A tryptophan set in a loop, with a tyrosine and charged residues for neighbours, is the most distinctive residue of this site on the YheC/D like ATP-grasp protein from Paenibacillaceae. The binder is a 92-residue helical miniprotein. Every complex described here is a computed model, and every outcome is a prediction drawn from such models, with nothing measured.

The target sequence is: MWKIRFHRMFQKVPQLRKYLPETALCNEVRLAEYLDRYPAVYIKPDGGGRGKGVIKAWKKGNLIYYVKVKGDVQSVNSVKELFHKLKLKKPVHIVQQAIDLARINDRPFDIRVMMMRDRQERWNYIGMVAKVAGTKSIITNVARGKGYVLPIDRALRESLGLTGLTITKKKNELIQLAELCTRTHSKSRYDWQIGYDIAVDRKGKVWFIETNPAVPAHSLFRSEPAVYRTMKQLAAFHKRKQKDV

The starting binder is: GDDDEDLRETMEFLASLADPADFLAYDTDALVQRYVPGHPDARRWERQLARLSFALKFAYQDYEDDGDAGRAARIIRDAYQRAADLYQQIFG

Here is the predicted structure of the unmutated complex.
């Protein structure tokens, strides 16, 4: 939810800061600055999820190009025109550095890392999967972007050529990032599950993308029956516990 | 399907009342903080919003499991109507 709130919170933690794409509240000044500084940017509603309302934009020559989740590439002559045409004032949007994501068969992917409280209310890593974008999609959300899910080992091997111990080290880095994010922001007694969207770029660098604390999709783990069963059992436990409050 | 369209329409209606992410997230106290930090009823309102948020979260999780968008839309619509009534009480 509130993407800028999580960004600012994580930015205060030195160990997290190196994983954060540059992010700001979207206004005309910031949008212009980011379009000049980065090869591409994402413009996202500050609230919401599942890739809804995501726009990719980039500058080329005298034009600003953009594409929505559902649509063709379009262009405008200025940041002011872009800001008004896309109605970026309401709801509030963020502008974020676009990461050159690692690819599988020319499709970008990011990684869902799932954290859940156990029956003793301790946070645990539960599982991770690669979310591969659909053909020509700017989002990796499986339900909305017509993407698909792969095991993470396969995704790392096929995209970056990683093997054996290097895959294990990368997975441990992803888990440690999710654990640190959870320790940094999880203070509410109502939190019991968090999905993190984390990326690896074409050079193998890890990037934090988004926190999904509300309803992270369990369906991403259907092909991992033991993980999926654990998620359902923990969800049932927390559902029962909340009814008794 | 028609049930998926109902769910989408329900979420659009809820967006007209409040940011759905605020109700579906752990940030129910953010809504109360926006209204009046320190209000005598703030803790009661936070608990009421939290219970509605849990009902919505679990309805949506159940929909992911069984695909019954019609049941999910009904439960979500009812919980958000109750949340809208509470929102009016807080800000009215």
């Amino acid at each position: 939810m509130w993407k800028i709130r999580f960004h600012r919170m994580f930015q205060k933690v030195p160990q997290l800061r190196k994983y954060l794409p540059e992010t700001a509240l979207c206004n005309e000044v910031r949008l212009a600055e980011y379009l000049d500084r980065y090869p591409a940017v994402y413009i996202k509603p500050d609230g919401g999820g599942r890739g809804k309302g995501v726009i990719k934009a980039w500058k080329k020559g005298n034009l600003i190009y953009y594409v929505k989740v559902k649509g063709d590439v379009q262009s405008v002559n200025s940041v002011k025109e872009l800001f008004h045409k896309l109605k970026l004032k309401k709801p509030v949007h963020i502008v974020q550095q676009a990461i050159d994501l690692a690819r599988i068969n020319d499709r970008p992917f990011d990684i869902r890392v799932m954290m859940m409280r156990d029956r003793q209310e301790r946070w645990n890593y539960i599982g991770m999967v690669a979310k591969v974008a659909g053909t020509k999609s700017i989002i990796t959300n499986v339900a909305r972007g017509k993407g698909y899910v792969l095991p993470i080992d396969r995704a790392l091997r096929e995209s970056l050529g990683l093997t054996g111990l290097t895959i294990t080290k990368k997975k441990n880095e992803l888990i440690q990032l999710a654990e640190l994010c959870t320790r940094t922001h999880s203070k509410s007694r109502y939190d019991w599950q968090i999905g993190y969207d984390i990326a690896v770029d074409r050079k193998g660098k890890v990037w934090f993308i988004e926190t999904n604390p509300a309803v992270p999709a369990h369906s991403l783990f259907r092909s991992e029956p033991a993980v999926y069963r654990t998620m359902k059992q923990l969800a049932a436990f927390h559902k029962r516990k909340q009814k008794d409050v | 399907g028609d049930d998926d369209e109902d769910l989408r329409e329900t979420m659009e209606f809820l967006a007209s009342l409040a940011d759905p992410a605020d109700f579906l997230a752990y940030d129910t106290d953010a809504l109360v903080q926006r209204y009046v930090p320190g209000h005598p009823d703030a803790r009661r309102w936070e608990r009421q919003l939290a219970r509605l948020s849990f009902a919505l979260k679990f309805a949506y999780q159940d929909y992911e499991d069984d695909g019954d968008a019609g049941r999910a839309a009904r439960i979500i619509r009812d919980a958000y109507q109750r949340a809208a009534d509470l929102y009016q009480q807080i800000f009215g």

Each trial alters the working design, meaning the best binder so far, and is judged against it.

The first trial is R51T, in the binder's second helix. The starting design cannot be placed on the target with confidence, so the contacts of Arg51, like those of all its residues, are unknown. The change is predicted to be neutral and is not kept. The variant has no reliable placement either, and the loss of a long, positive side chain has no evident consequence.

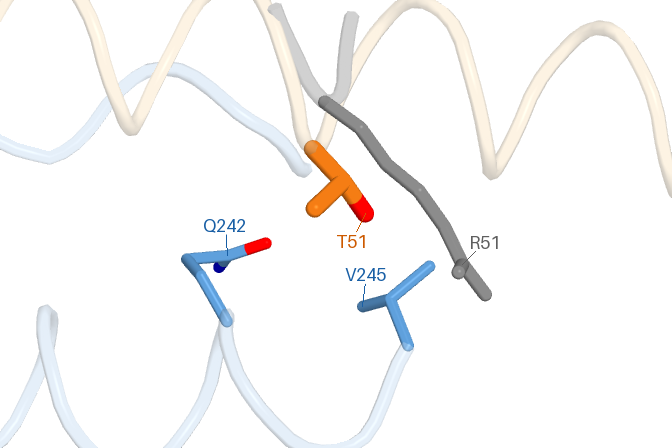
R51T is shown with the old side chain in gray, the new one in orange, and target residues Gln242 and Val245 in blue. These views use one predicted model apiece and draw its polar contacts as dashes; only those that persist from model to model count as bonds in the text.

F54Y adds a hydroxyl to a ring one turn along the same helix. Computed binding stays about level, and Phe54 remains. The complex is still uncertain, though the two rings may simply be too alike for the exchange to matter.

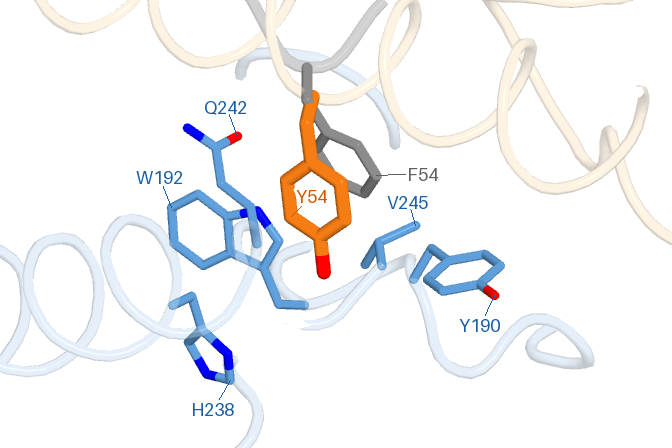
F54Y is shown with target residues Tyr190, Trp192, His238, Gln242 and Val245.

Another turn along, F58L replaces an aromatic ring with a smaller, branched hydrocarbon. This variant is predicted to bind more weakly and is dropped. There are no trustworthy contacts to read, but since leucine is also hydrophobic, the size or flatness of the ring probably counts.

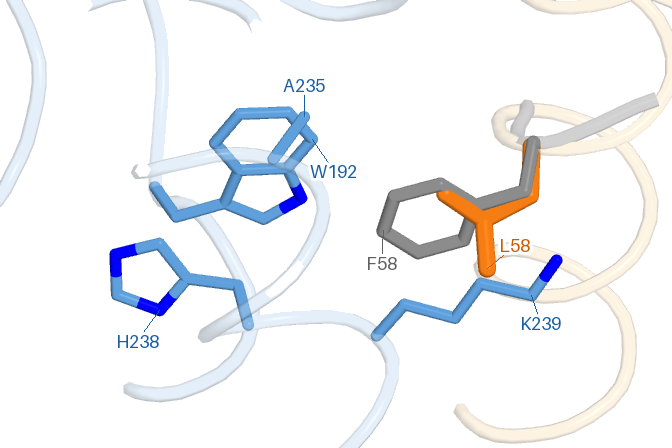
F58L is shown with target residues Trp192, Ala235, His238 and Lys239.

In the binder's first helix, A25S puts a hydroxyl on a small side chain. The prediction is neutral, so Ala25 stays. The binder still has no settled position from which to judge the serine's surroundings.

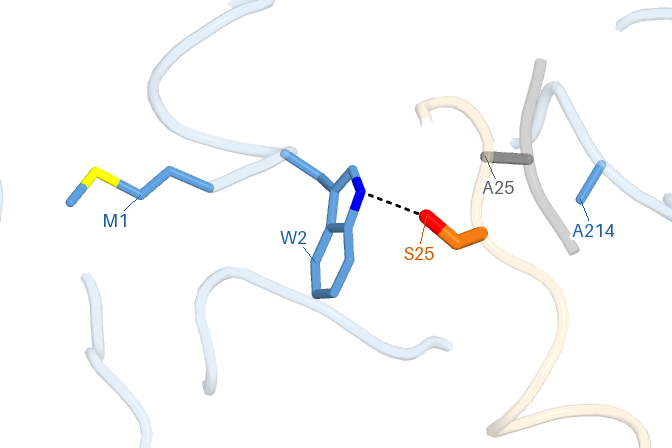
A25S is shown with target residues Met1, Trp2 and Ala214.

The next trial combines R34V in the first helix with A50S and K57V in the second, removing two positive charges. Computed binding is essentially unchanged, and none of the three is carried forward. With the complex unresolved, they could be individually harmless or could be cancelling one another.

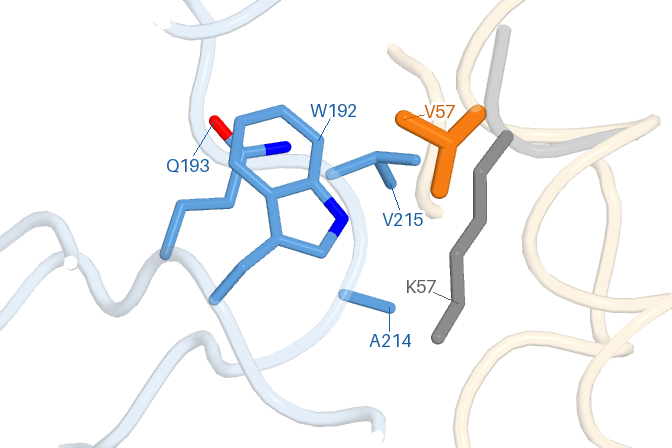
K57V is shown with target residues Trp192, Gln193, Ala214 and Val215.

D62E lengthens an acidic side chain in the second helix by one methylene. It is predicted to be neutral, and Asp62 is retained. No contacts can be assigned, but the charge is preserved, which may be why so little happens.

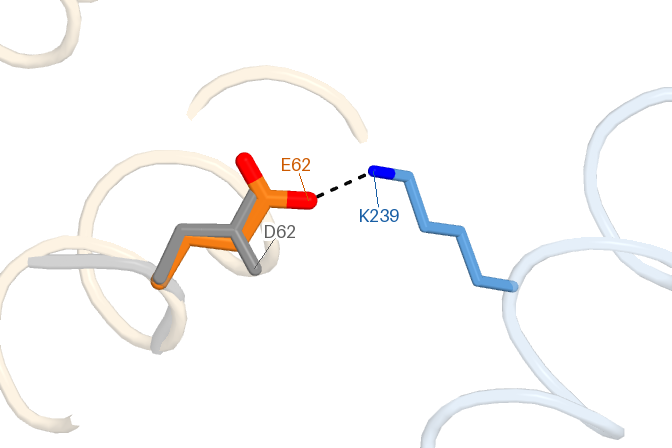
D62E is shown with target residue Lys239.

L24F exchanges a first-helix leucine for a larger, aromatic residue. Predicted binding is about the same, and the working design stands. This variant can be placed on the target, yet its Phe24 makes no consistent contact there, so the added bulk presumably offers the interface nothing.

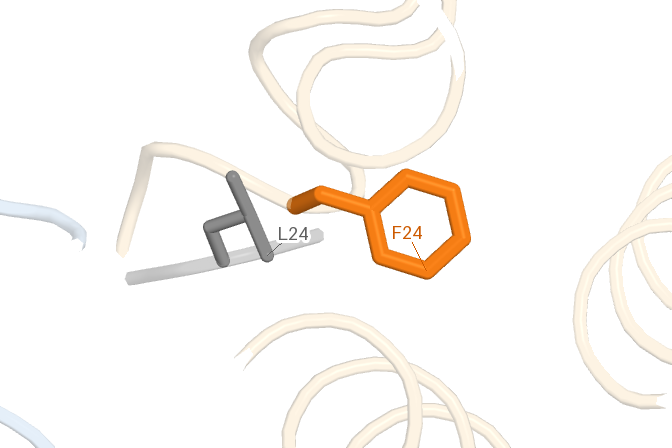
L24F is shown with the old binder laid onto the new pose and no target residue near enough to draw.

D19N, F58Q and Y60Q together put amides in place of a first-helix acid and two second-helix rings. Computed binding goes down, and the set is discarded. The model offers no dependable contacts. Losing the binder's Phe58 is a plausible cause, given the leucine result, but the other two changes may contribute.

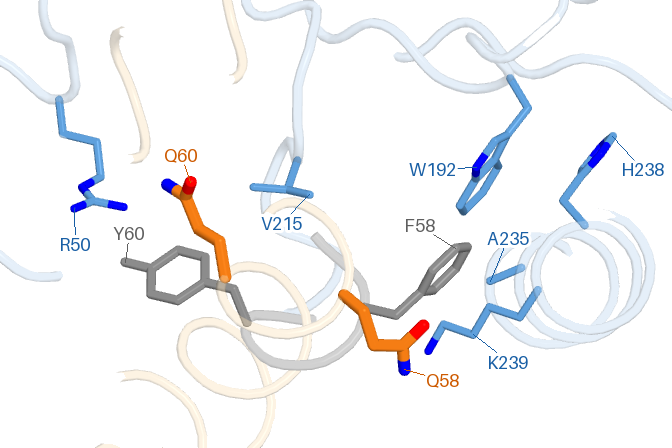
F58Q and Y60Q are shown with target residues Arg50, Trp192, Val215, Ala235, His238 and Lys239.

K57L replaces a long, charged side chain in the second helix with a hydrophobic one. The change is predicted to be deleterious and is not kept. The placement remains too uncertain to explain why, but removing the charge is evidently not enough to help.

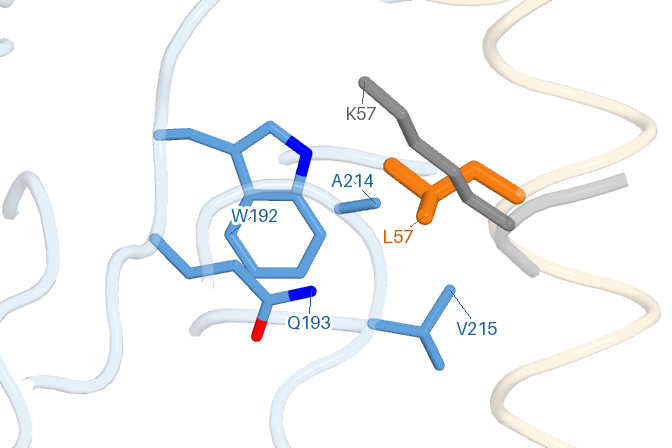
K57L is shown with target residues Trp192, Gln193, Ala214 and Val215.

K57T replaces the same lysine, whose partners are unknown, with a short side chain bearing a methyl and a hydroxyl. The variant is predicted to bind more tightly and becomes the working design. The binder now takes a defined position, with Thr57 lightly brushing the target's Trp192, Gln193, Ala214 and Val215. Space between these residues is probably limited, suiting threonine better than lysine or leucine. The similarly sized valine brought no gain, which hints at a role for the hydroxyl, although valine was tried alongside other changes.

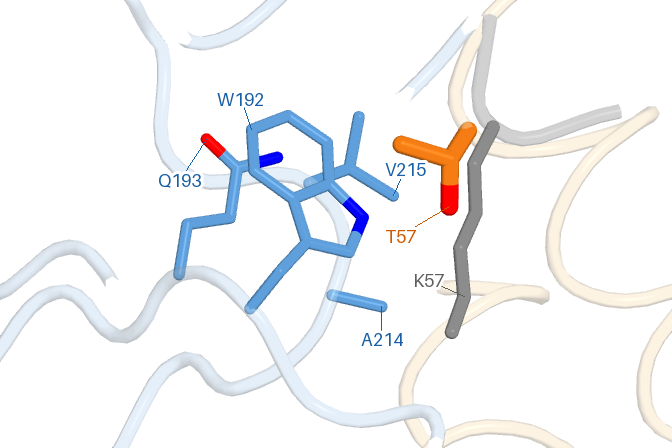
K57T is shown with target residues Trp192, Gln193, Ala214 and Val215.

Next come Y26R and D29L in the first helix, with Q61I in the second. The binder's Tyr26 rests against target Trp2, its Asp29 grazes target Ser188, and its Gln61 hydrogen-bonds to target His218. Computed binding goes up, and all three changes are carried forward. Ile61 now lies against the target's Trp192 and His218, while Arg26 only skims Trp2 and Leu29 has no regular partner. A salt bridge from binder Glu46 to target Arg189 is lost, as is a hydrogen bond from binder Asp65 to target Tyr228. Covering two rings with isoleucine may outweigh those losses, but the trial cannot assign the credit to any one change.

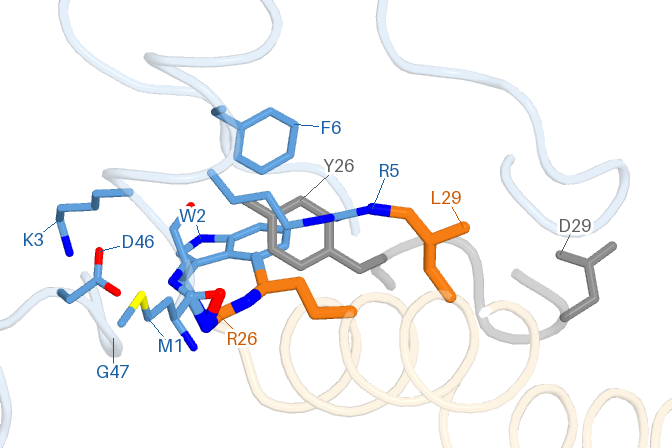
Y26R and D29L are shown with target residues including Met1, Trp2, Lys3, Arg5 and Phe6.

A21N, D22M and T57F are then tried together. In the working design, Ala21 has no persistent contact, Asp22 sits against target Ala214, and Thr57 leans on target Val215. The combination is predicted to be strongly deleterious and is rejected. The binder no longer has a reliable placement. A phenyl ring at position 57 would plausibly crowd a space that suits threonine, in keeping with the leucine result there, although the two first-helix changes cannot be cleared.

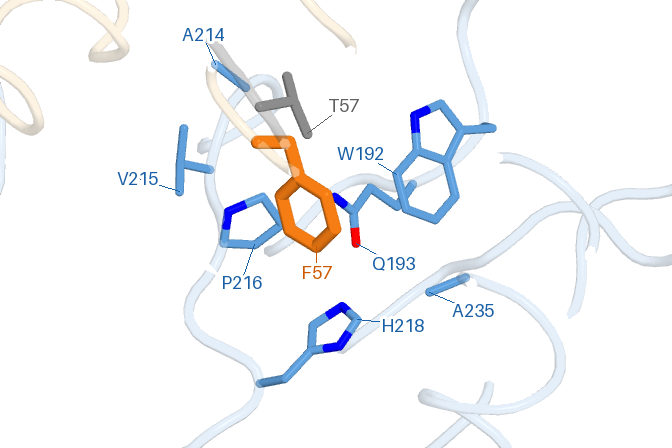
T57F is shown with target residues including Trp192, Gln193, Ala214, Val215 and His218.

Another trial joins A21V, A55D and E64Q. The binder's Ala21 has no fixed partner, and Ala55 just reaches target Gln242. Glu64, in the second helix, lies against target Ala217 and hydrogen-bonds to the backbone of His218 and Ser219 and to the Ser219 side chain, while its own backbone bonds to target Arg222. The variant is predicted to bind more weakly and is set aside. Gln64 keeps the bonds involving backbone but loses Ala217 and the serine side chain, and neither Val21 nor Asp55 engages the target steadily.

The binder also shifts, gaining salt bridges from its Asp19 and Arg26 to target Arg50 and Asp191, respectively, while its Glu46 and Arg51 lose their packing against target Tyr190 and Val245. A carboxylate probably suits that cluster of hydrogen-bond donors better than an amide does, but three changes and a shift leave the cause open.

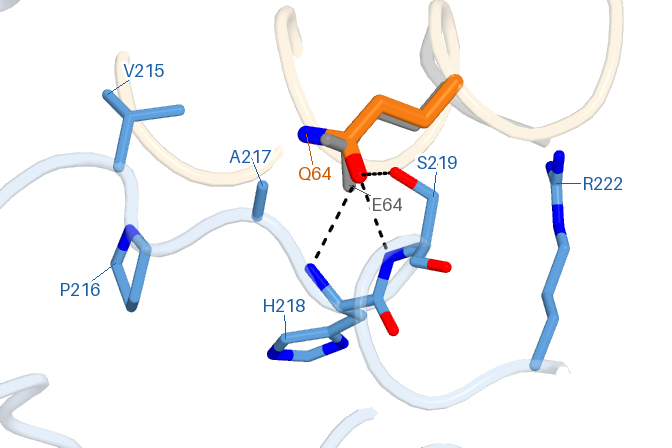
E64Q is shown with target residues including Ala217, His218, Ser219 and Arg222.

F58Q is now made alone. The binder's Phe58 nestles among the target's Trp192 and the helical residues Ala235, His238, Lys239 and Gln242. Computed binding goes down sharply, so the phenylalanine stays. With glutamine, the complex can no longer be modelled confidently. The ring likely anchors the binder by filling a pocket lined with aromatic faces and side-chain hydrocarbon, which neither a polar amide nor the smaller leucine fills as well.

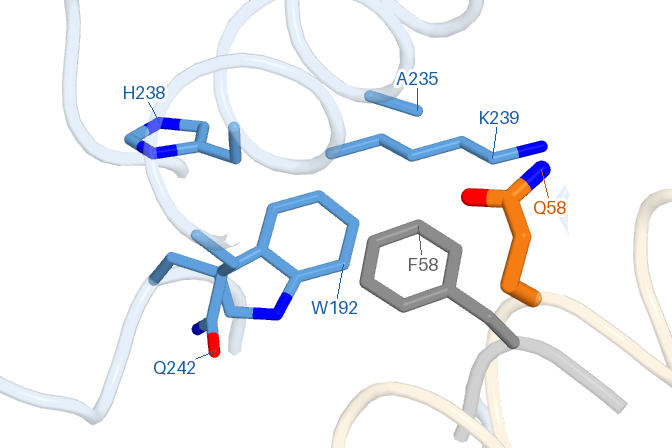
F58Q is shown with target residues Trp192, Ala235, His238, Lys239 and Gln242.

D22W puts a large indole in the first helix, where aspartate lies against target Ala214. The change is predicted to be strongly beneficial and enters the working design. Trp22 covers both Pro213 and Ala214 of the target. The binder shifts as well, bringing its Ala15 against target Arg50, its Ala18 against target Val215, and its Asp19 into a salt bridge with Arg50. This nonpolar stretch of loop probably offers little to repay the desolvation of a carboxylate, whereas an indole stacks well on proline. Part of the gain may come from the reseated helix.

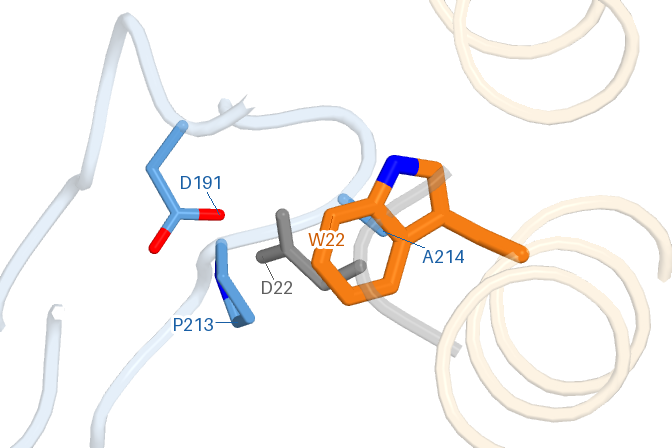
D22W is shown with target residues Asp191, Pro213 and Ala214, the old binder laid onto the new pose.

D19N removes the charge from the binder aspartate that now pairs with target Arg50. The result is predicted to be neutral, and Asp19 is kept. Asn19 gives up the salt bridge and makes only glancing contact with the target's Ala214 and Val215. The ion pair seems to be worth little, as is common when water competes for both partners.

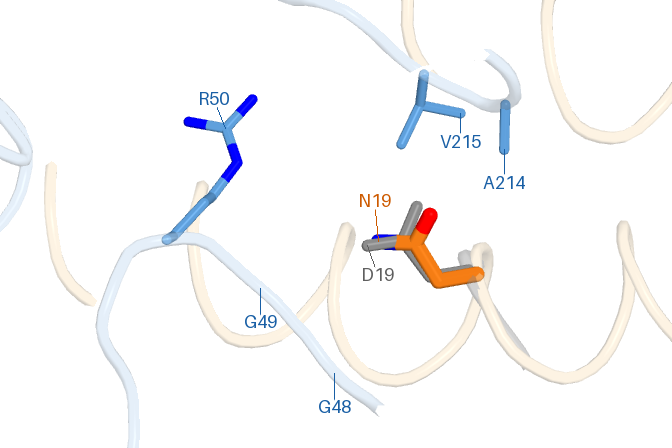
D19N is shown with target residues Gly48, Gly49, Arg50, Ala214 and Val215.

D19Q replaces the same salt-bridging aspartate with a longer amide. Computed binding holds steady, leaving the working design as it is. Gln19 hydrogen-bonds to the backbone of target Gly49 and rests on Val215. Meanwhile target Arg50 finds other binder partners, packing and pairing with Glu12 and hydrogen-bonding to Tyr60. One set of interactions apparently substitutes for another with no net gain.

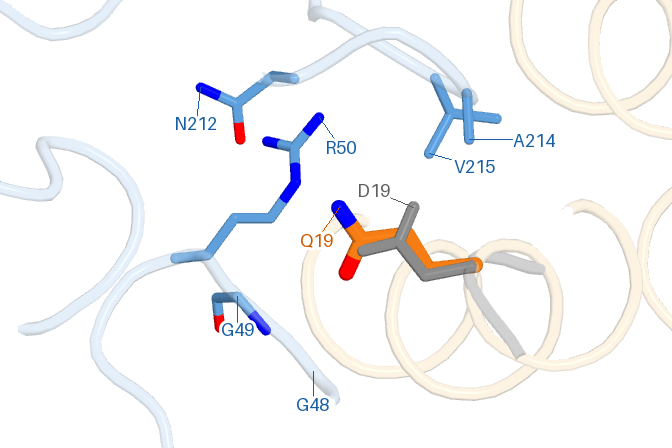
D19Q is shown with target residues Gly48, Gly49, Arg50, Asn212, Ala214 and Val215.

The best design overall is: GDDDEDLRETMEFLASLADPAWFLARDTLALVQRYVPGHPDARRWERQLARLSFALTFAYIDYEDDGDAGRAARIIRDAYQRAADLYQQIFG

It carries D22W, Y26R, D29L, K57T and Q61I, has a confidently modelled interface, and is predicted to bind far more tightly than the start.

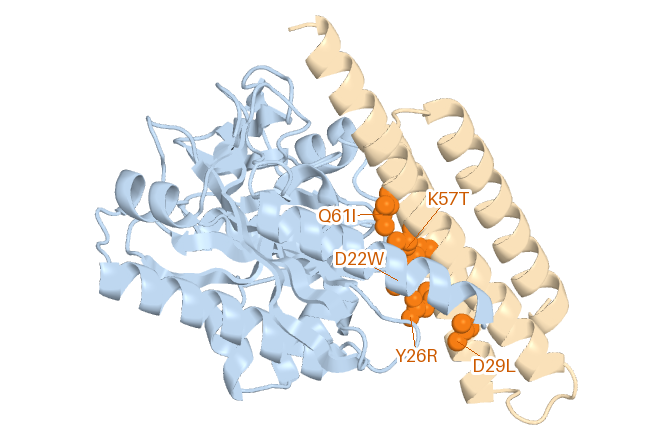
The whole final complex is shown with the target in pale blue, the binder in pale orange, and side chains that differ from the start as orange spheres.

The predictions favor a binder that surrounds the target's Trp192 with one helical face, here made of Phe54, Thr57, Phe58 and Ile61. Position 58 does best with its aromatic ring. Position 57 prefers a small residue, and in the final model its threonine also hydrogen-bonds to the backbone of target Ala214. On the other helix, position 22 favors a broad aromatic surface over the target's Pro213 and Ala214. A hydrophobic residue at 61 and a glutamate at 64, facing target His218 and Ser219, also look favorable, though both rest on trials with several changes.

Around that core, the model pairs binder acids with the target's basic residues, including Glu12 with Arg144, Asp27 with Arg5, Asp62 with Lys239 and Asp65 with Lys232. Their individual worth is unestablished, and position 19 shows that a salt bridge can be given up at no evident cost. What the predictions disfavor is leucine or glutamine at 58, a long or bulky side chain at 57, and a small acid at 22, where an aromatic ring can cover the target's nonpolar loop.